# Reading a minibinder's interface with a BrnT toxin

The target is a bacterial toxin of the BrnT family, and the binder is a helical miniprotein of 93 residues.

Target sequence: MDFLKLSGFEWDEGNLKKILERIDPHIVEMAFLGEPWVALSQKFSKGEPRWFLINQVENRHVFVVFTIRGNKIRVVSARRMHSKEVKHYEKEFKKKEKTD

Starting binder: MEMDPTVAAIVNVFMAVYVARMAYRRHAHHHHHYDEEAEERLVRKVLKVAMETYEEVEELYKKGKINRKILRKKRRKMRRKVAKIIKKALKEA

In silico complex, binder last:
Amino acid sequence: MDFLKLSGFEWDEGNLKKILERIDPHIVEMAFLGEPWVALSQKFSKGEPRWFLINQVENRHVFVVFTIRGNKIRVVSARRMHSKEVKHYEKEFKKKEKTD
Amino acid sequence: MEMDPTVAAIVNVFMAVYVARMAYRRHAHHHHHYDEEAEERLVRKVLKVAMETYEEVEELYKKGKINRKILRKKRRKMRRKVAKIIKKALKEA
């Protein structure tokens, strides 16, 4: 990894249009700040590793699928989470965190 | 599915550098004075601190001693150091 070339996020025609249909890219970038929950996504990993990230931005939970290409984070998919998904996430992941 | 603390730490490195570059570029735009070498010096200082934290997390992960609470504590400490580095660099620029 070339540490001096770290430049944040990769946005191009391949991912930006799809993300804009669902959520402001600025909100997606903010989801990486703070204390995001990050885990490897076997479901979305096709030939390259992909992770999902969950965080709360402006009182709304955001779900992001991303990969790292070169020195940039590339967002593959992003959306707001439905209330049922948030309840499931809190039950499954926060419960394990507390008991561990 | 378990949290991936190593990738979480890598994300912290990316975001620390990203925040430092954004802070410098905002300052440079406001003052109409962009110095590429000054930005890169700032980035190198921030990166050194962020990488030290990443290495600590990776070592704890290898020993099975990392969890979300420890990761949060490490990130908070790293961010305080980075904030001081940025503040000092912008004051001198």

The site spans the target's strand residues W37, V38, W51, F66 and I73, along with nearby loops and helices. The binder's opening loop and first helix lie across it, while its third helix reaches target G34 and E35. Every structure and effect here is computed, and none has been confirmed by experiment.

## 1. Y18->H, R72->L

Q: Would the binder bind better or worse after Y18->H and R72->L?

A: Neither; predicted binding is similar. On the first helix, histidine keeps the tyrosine's contact with target G8 and F9 but loses its hydrogen bond to E29. On the third, leucine still touches target E35 but cannot form a salt bridge. These polar links appear dispensable here, and the starting design stays the running best.

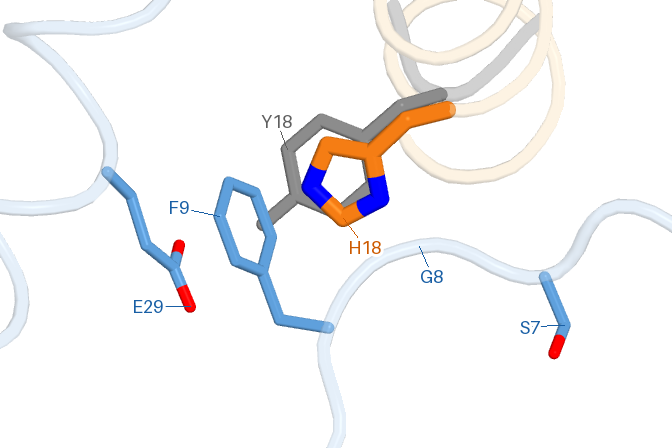
Y18->H beside target G8, F9 and E29, with the old side chain gray, the new one orange and target residues blue. The close-ups each come from a single predicted structure, whose polar contacts are dashed; the discussion ignores those that don't recur across predictions.

## 2. M1->W, I10->V

Q: Does the M1->W, I10->V variant gain or lose affinity compared with the running best?

A: Neither; predicted affinity is conserved. At the binder's tip, tryptophan covers target A39 and F52 as methionine does, and also reaches I54. Valine in the first helix settles against target M1 and F3. The added contact brings no clear benefit, so neither mutation is kept.

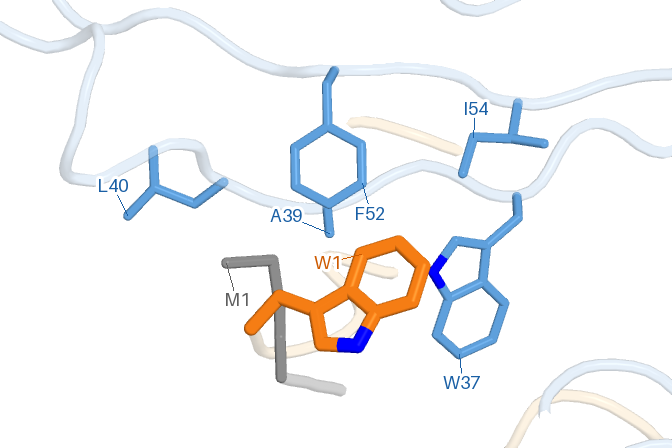
M1->W near target A39, F52 and I54.

## 3. E2->M, Y18->H, R72->K

Q: Do E2->M, Y18->H and R72->K weaken or strengthen the association?

A: They weaken it greatly in the prediction, leaving no reliable placement for the binder. In the running best, binder E2 only grazes the target. Since step 1 tolerates H18, suspicion falls on the other mutations or the combination.

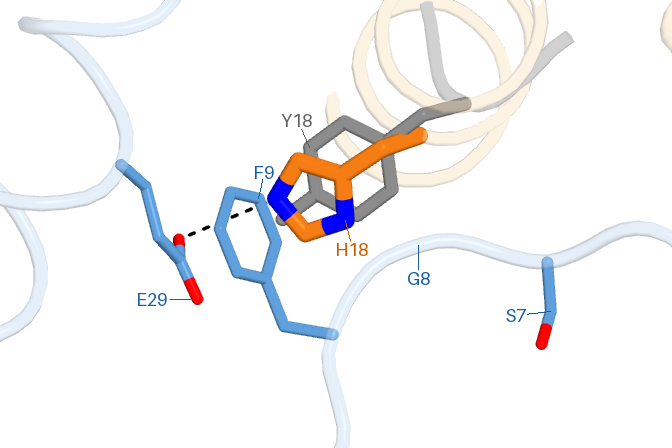
Y18->H with target S7, G8, F9 and E29.

## 4. A8->K, L47->R, R68->L

Q: Would A8->K, L47->R and R68->L hurt how this binder sticks?

A: Yes, they are predicted to hurt badly, and the binding geometry becomes uncertain. Charges replace binder A8 and L47, which rest on hydrophobic target V38 and F3. Leucine also cannot make binder R68's hydrogen bond to the target E35 backbone. Any of these could matter.

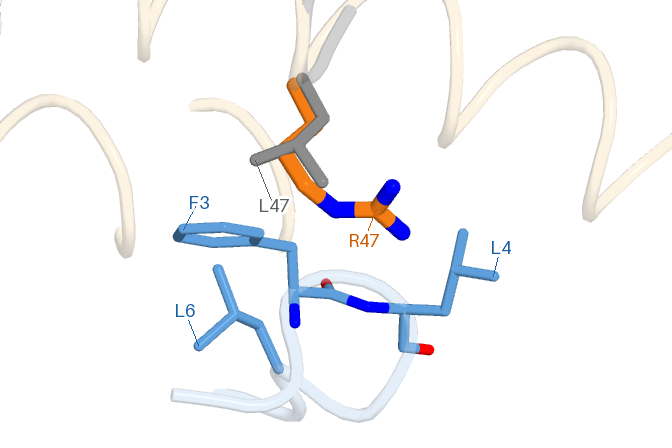
L47->R, laid onto the earlier design's pose, near target F3, L4 and L6.

## 5. I70->K

Q: If I70->K were made, would binding suffer?

A: No, predicted binding improves. Neither residue at this third-helix position makes lasting contact with the target, though binder M1 now reaches target Y89 and F93. The effect is presumably indirect. I70->K enters the running best.

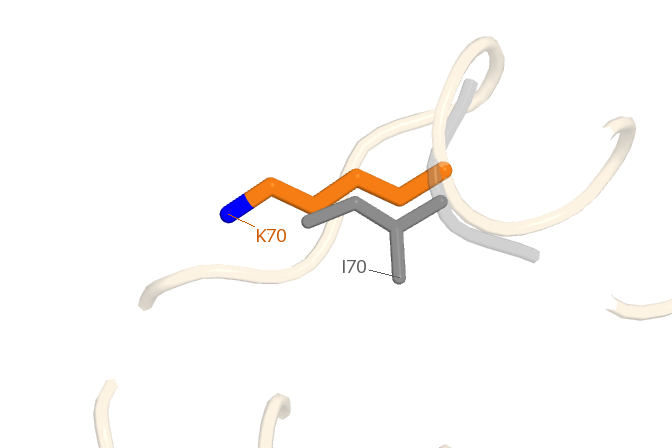
I70->K, with no target residue close enough to be drawn.

## 6. N12->D, R44->V

Q: Is binding better or worse after N12->D and R44->V?

A: Far worse, by prediction, with no dependable pose. Binder N12 has no steady partner on the target, while R44 in the second helix leans on target L4. Short, branched valine may lack that reach, but its effect cannot be separated from the new charge at position 12.

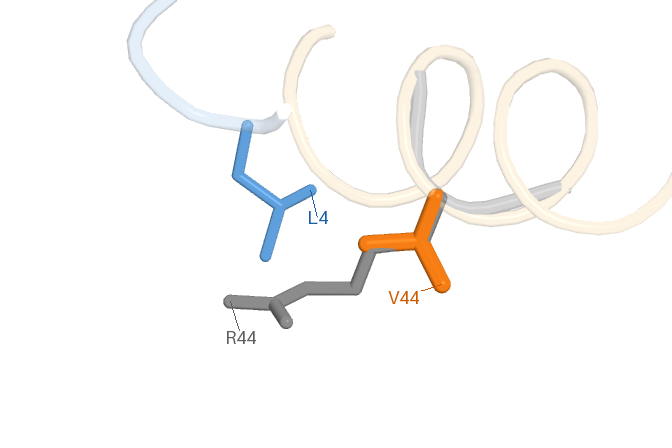
R44->V, laid onto the earlier design's pose, beside target L4.

## 7. F14->I, Y18->R, E40->K

Q: Does the F14->I, Y18->R, E40->K variant gain or lose affinity?

A: It loses a great deal of predicted affinity and has no convincing docked structure. The mutations replace the first helix's aromatic contacts, with F14 against target L6, I68 and I73 and Y18 against G8 and F9. Binder E40 makes no steady contact. Without new contacts to inspect, the cause stays open.

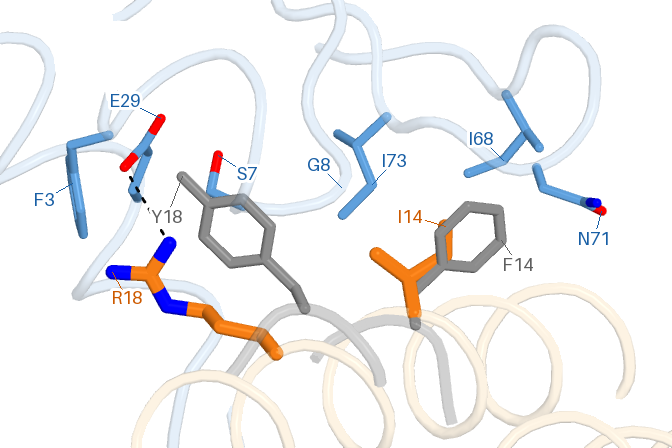
F14->I and Y18->R among target G8, E29, I68, N71 and I73.

## 8. E2->Y, V17->K, L47->S

Q: Do E2->Y, V17->K and L47->S weaken or strengthen the association?

A: They sharply weaken the modelled association, and the binder's position is unresolved. In the running best, binder E2 hydrogen-bonds to target Q42, V17 touches L6, and L47 touches F3 and L4. Putting polar groups against those hydrophobic residues may be costly, though no mutation is isolated.

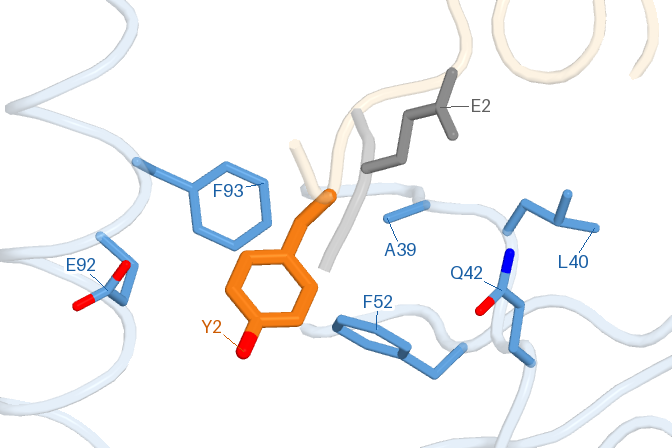
E2->Y near target L40, Q42, F52 and F93.

## 9. P5->Y, E40->K, L47->A

Q: Would P5->Y, E40->K and L47->A hurt binding?

A: No, they are predicted to help greatly. Yet binder Y5 only brushes target E97, K40 has no steady partner, and A47 gives up most of leucine's contact with target F3 and L4. Elsewhere, binder M3 gains contact with target W37 and V38. Replacing proline may let the start of the first helix settle differently, but the credit belongs to the set. All three join the running best.

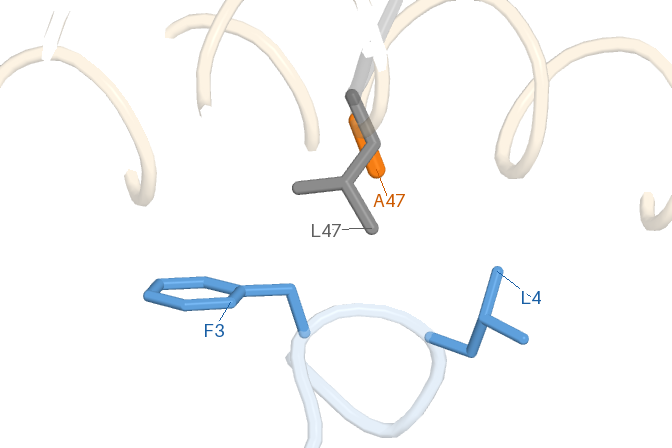
L47->A beside target F3 and L4.

## 10. M3->F, R44->F, N67->S

Q: If M3->F, R44->F and N67->S were made, would binding suffer?

A: Yes, predicted binding suffers. Phenylalanine at binder position 3 keeps contact with target W37 and V38, but at 44 it scarcely reaches target L4. Serine loses a faint loop contact with target E97 and D100, and binder R68 loses its hydrogen bond to the E35 backbone. Small losses may be adding up.

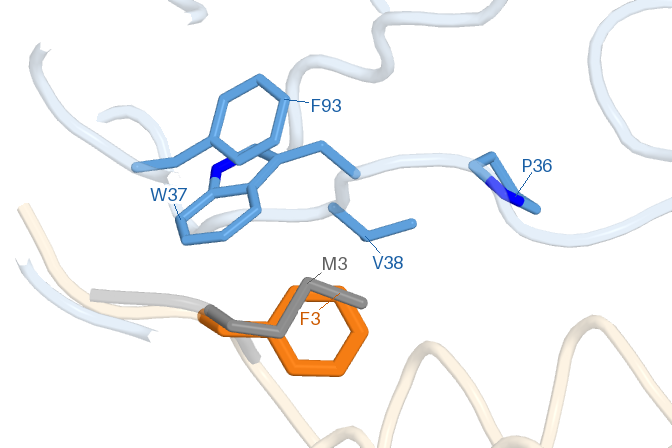
M3->F near target P36, W37, V38 and F93.

## 11. F14->E, R75->K

Q: Would the binder bind better or worse after F14->E and R75->K?

A: Much worse, according to the prediction. Glutamate still meets target L6 and I73 but loses M1, I68, N71 and K72. Lysine keeps the hydrogen bond to the target G34 backbone and loses the E35 salt bridge. Binder R21 also lets go of the target backbone. A carboxylate in a largely hydrophobic patch is a plausible cause, though it is not tested alone.

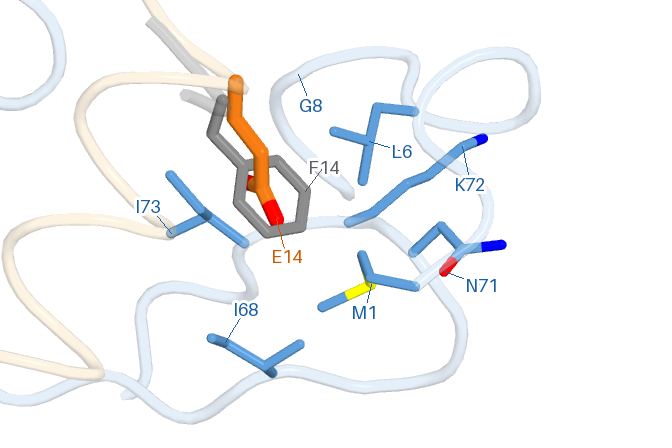
F14->E among target L6, I68, N71, K72 and I73.

## 12. Y18->R, R21->K

Q: Does the Y18->R, R21->K variant gain or lose affinity?

A: Neither; computed affinity holds. Binder R18 stays against target F9, leaves G8, and turns the hydrogen bond with E29 into a salt bridge. Binder K21 bonds to the target backbone at L6 but no longer at L4. Gain and loss may cancel, and the running best is unchanged.

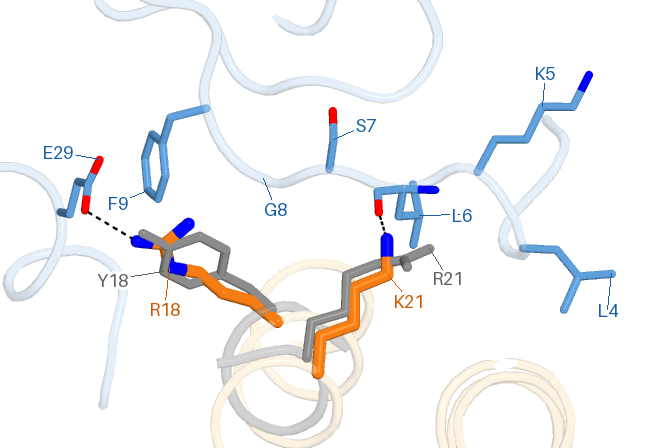
Y18->R and R21->K near target L4, L6, F9 and E29.

## 13. A47->V

Q: Does A47->V weaken or strengthen the association?

A: It does neither in the prediction. Valine restores the second helix's contact with target F3 and L4, to no evident advantage. That packing seems to contribute little, and alanine stays.

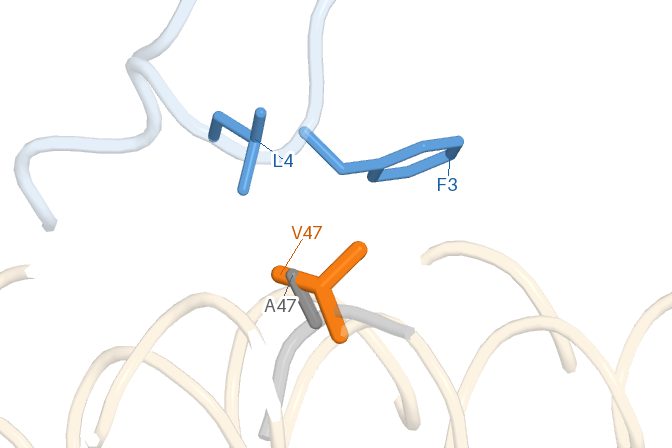
A47->V beside target F3 and L4.

## 14. M15->D, Y18->V, R44->F

Q: Would M15->D, Y18->V and R44->F hurt how this binder sticks?

A: Yes, severely by prediction, and no trustworthy pose emerges. Binder M15 normally nestles against target F9, F32 and L33, a poor setting for aspartate's charge. Valine cannot hydrogen-bond to target E29, and binder R44 is replaced again, so the blame may be shared.

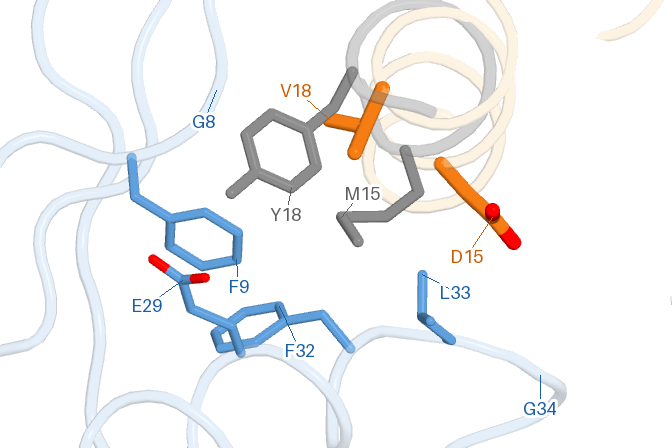
M15->D and Y18->V near target F9, E29, F32 and L33.

## 15. M15->L

Q: If M15->L were made, would binding suffer?

A: Yes, predicted binding falls steeply. Leucine touches the same target F9, F32 and L33, so the local contacts do not explain it. Farther away, binder M1 loses target A39 and E92, and binder V7 loses V38. Perhaps flexible, unbranched methionine seats the helix in a way leucine cannot.

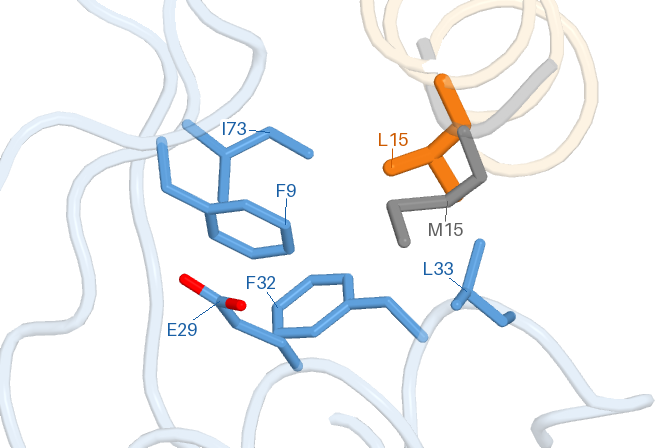
M15->L against target F9, F32 and L33.

## 16. M3->L, D4->E, N67->Q

Q: Is binding better or worse after M3->L, D4->E and N67->Q?

A: Far worse, in the model. Leucine leaves target W37 and V38 for W51. Glutamate loses binder D4's backbone pairing with target V38 and its hydrogen bond to W51, while glutamine only skims target D100. Binder V7 and V11 also shed contacts, suggesting that the opening loop helps position the first helix.

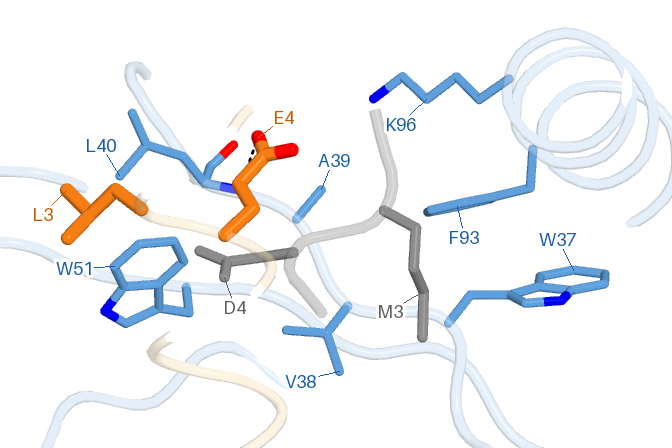
D4->E and M3->L along target W37, V38, A39, L40 and W51.

## 17. F14->I, Y18->R

Q: Does the F14->I, Y18->R variant gain or lose affinity?

A: It gains predicted affinity. Isoleucine keeps target N71, K72 and I73, gives up M1, L6 and I68, and picks up G8. Arginine lies on target F9 and forms a salt bridge with E29, whose charge it complements. Both mutations are kept. The same pair, with E40->K, fares very poorly in step 7, and that variant lacks only P5->Y and L47->A, so context evidently matters.

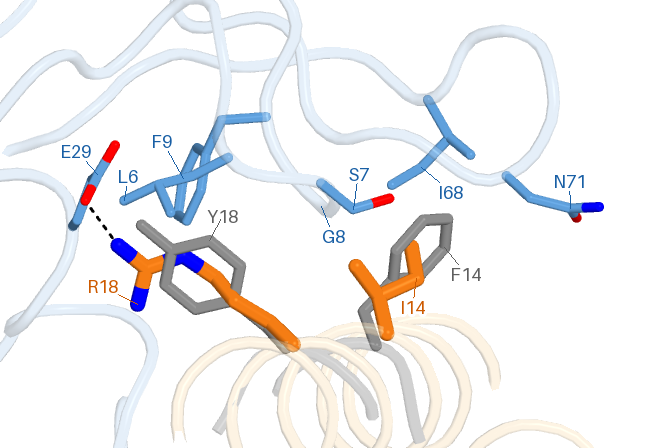
F14->I and Y18->R near target G8, F9, E29 and N71.

## What this target wants

The best design comes from step 17 and carries P5->Y, F14->I, Y18->R, E40->K, L47->A and I70->K. Its interface is confidently modelled, and it is predicted to bind far better than the start.

Final binder: MEMDYTVAAIVNVIMAVRVARMAYRRHAHHHHHYDEEAEKRLVRKVAKVAMETYEEVEELYKKGKINRKKLRKKRRKMRRKVAKIIKKALKEA

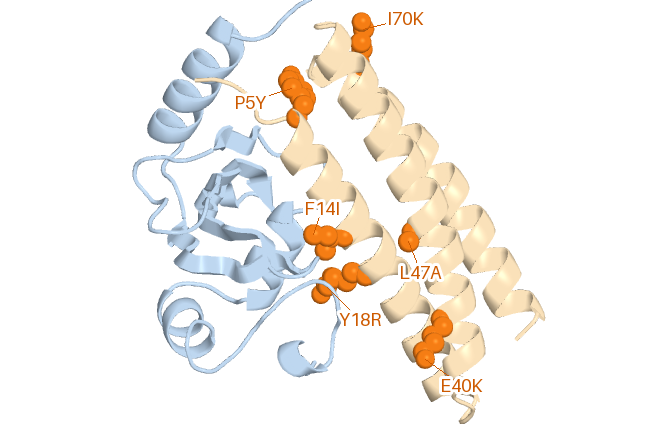
The final complex, with the target pale blue, the binder pale orange and side chains that differ from the start as orange spheres.

The predictions favor a hydrophobic face on the binder's first helix. V7 and V11, never varied, cover target W51, F66 and F32. Methionine at 15 fits target F9, F32 and L33, and isoleucine at 14 lies by I73. Beside them, arginine at 18 suits target E29.

In the opening loop, they favor a large hydrophobic residue at 1 against target A39 and F52, methionine at 3 over W37 and V38, and aspartate at 4 bonded to V38 and W51. Third-helix arginines at 68 and 75 hydrogen-bond to the target backbone from G34 to P36, while the salt bridge from binder R72 appears optional. Position 47 can stay small.

The predictions argue against leucine at 15 and, less certainly because other mutations accompany them, against acidic residues at 14 or 15, reshaping positions 3 and 4, and replacing binder R44.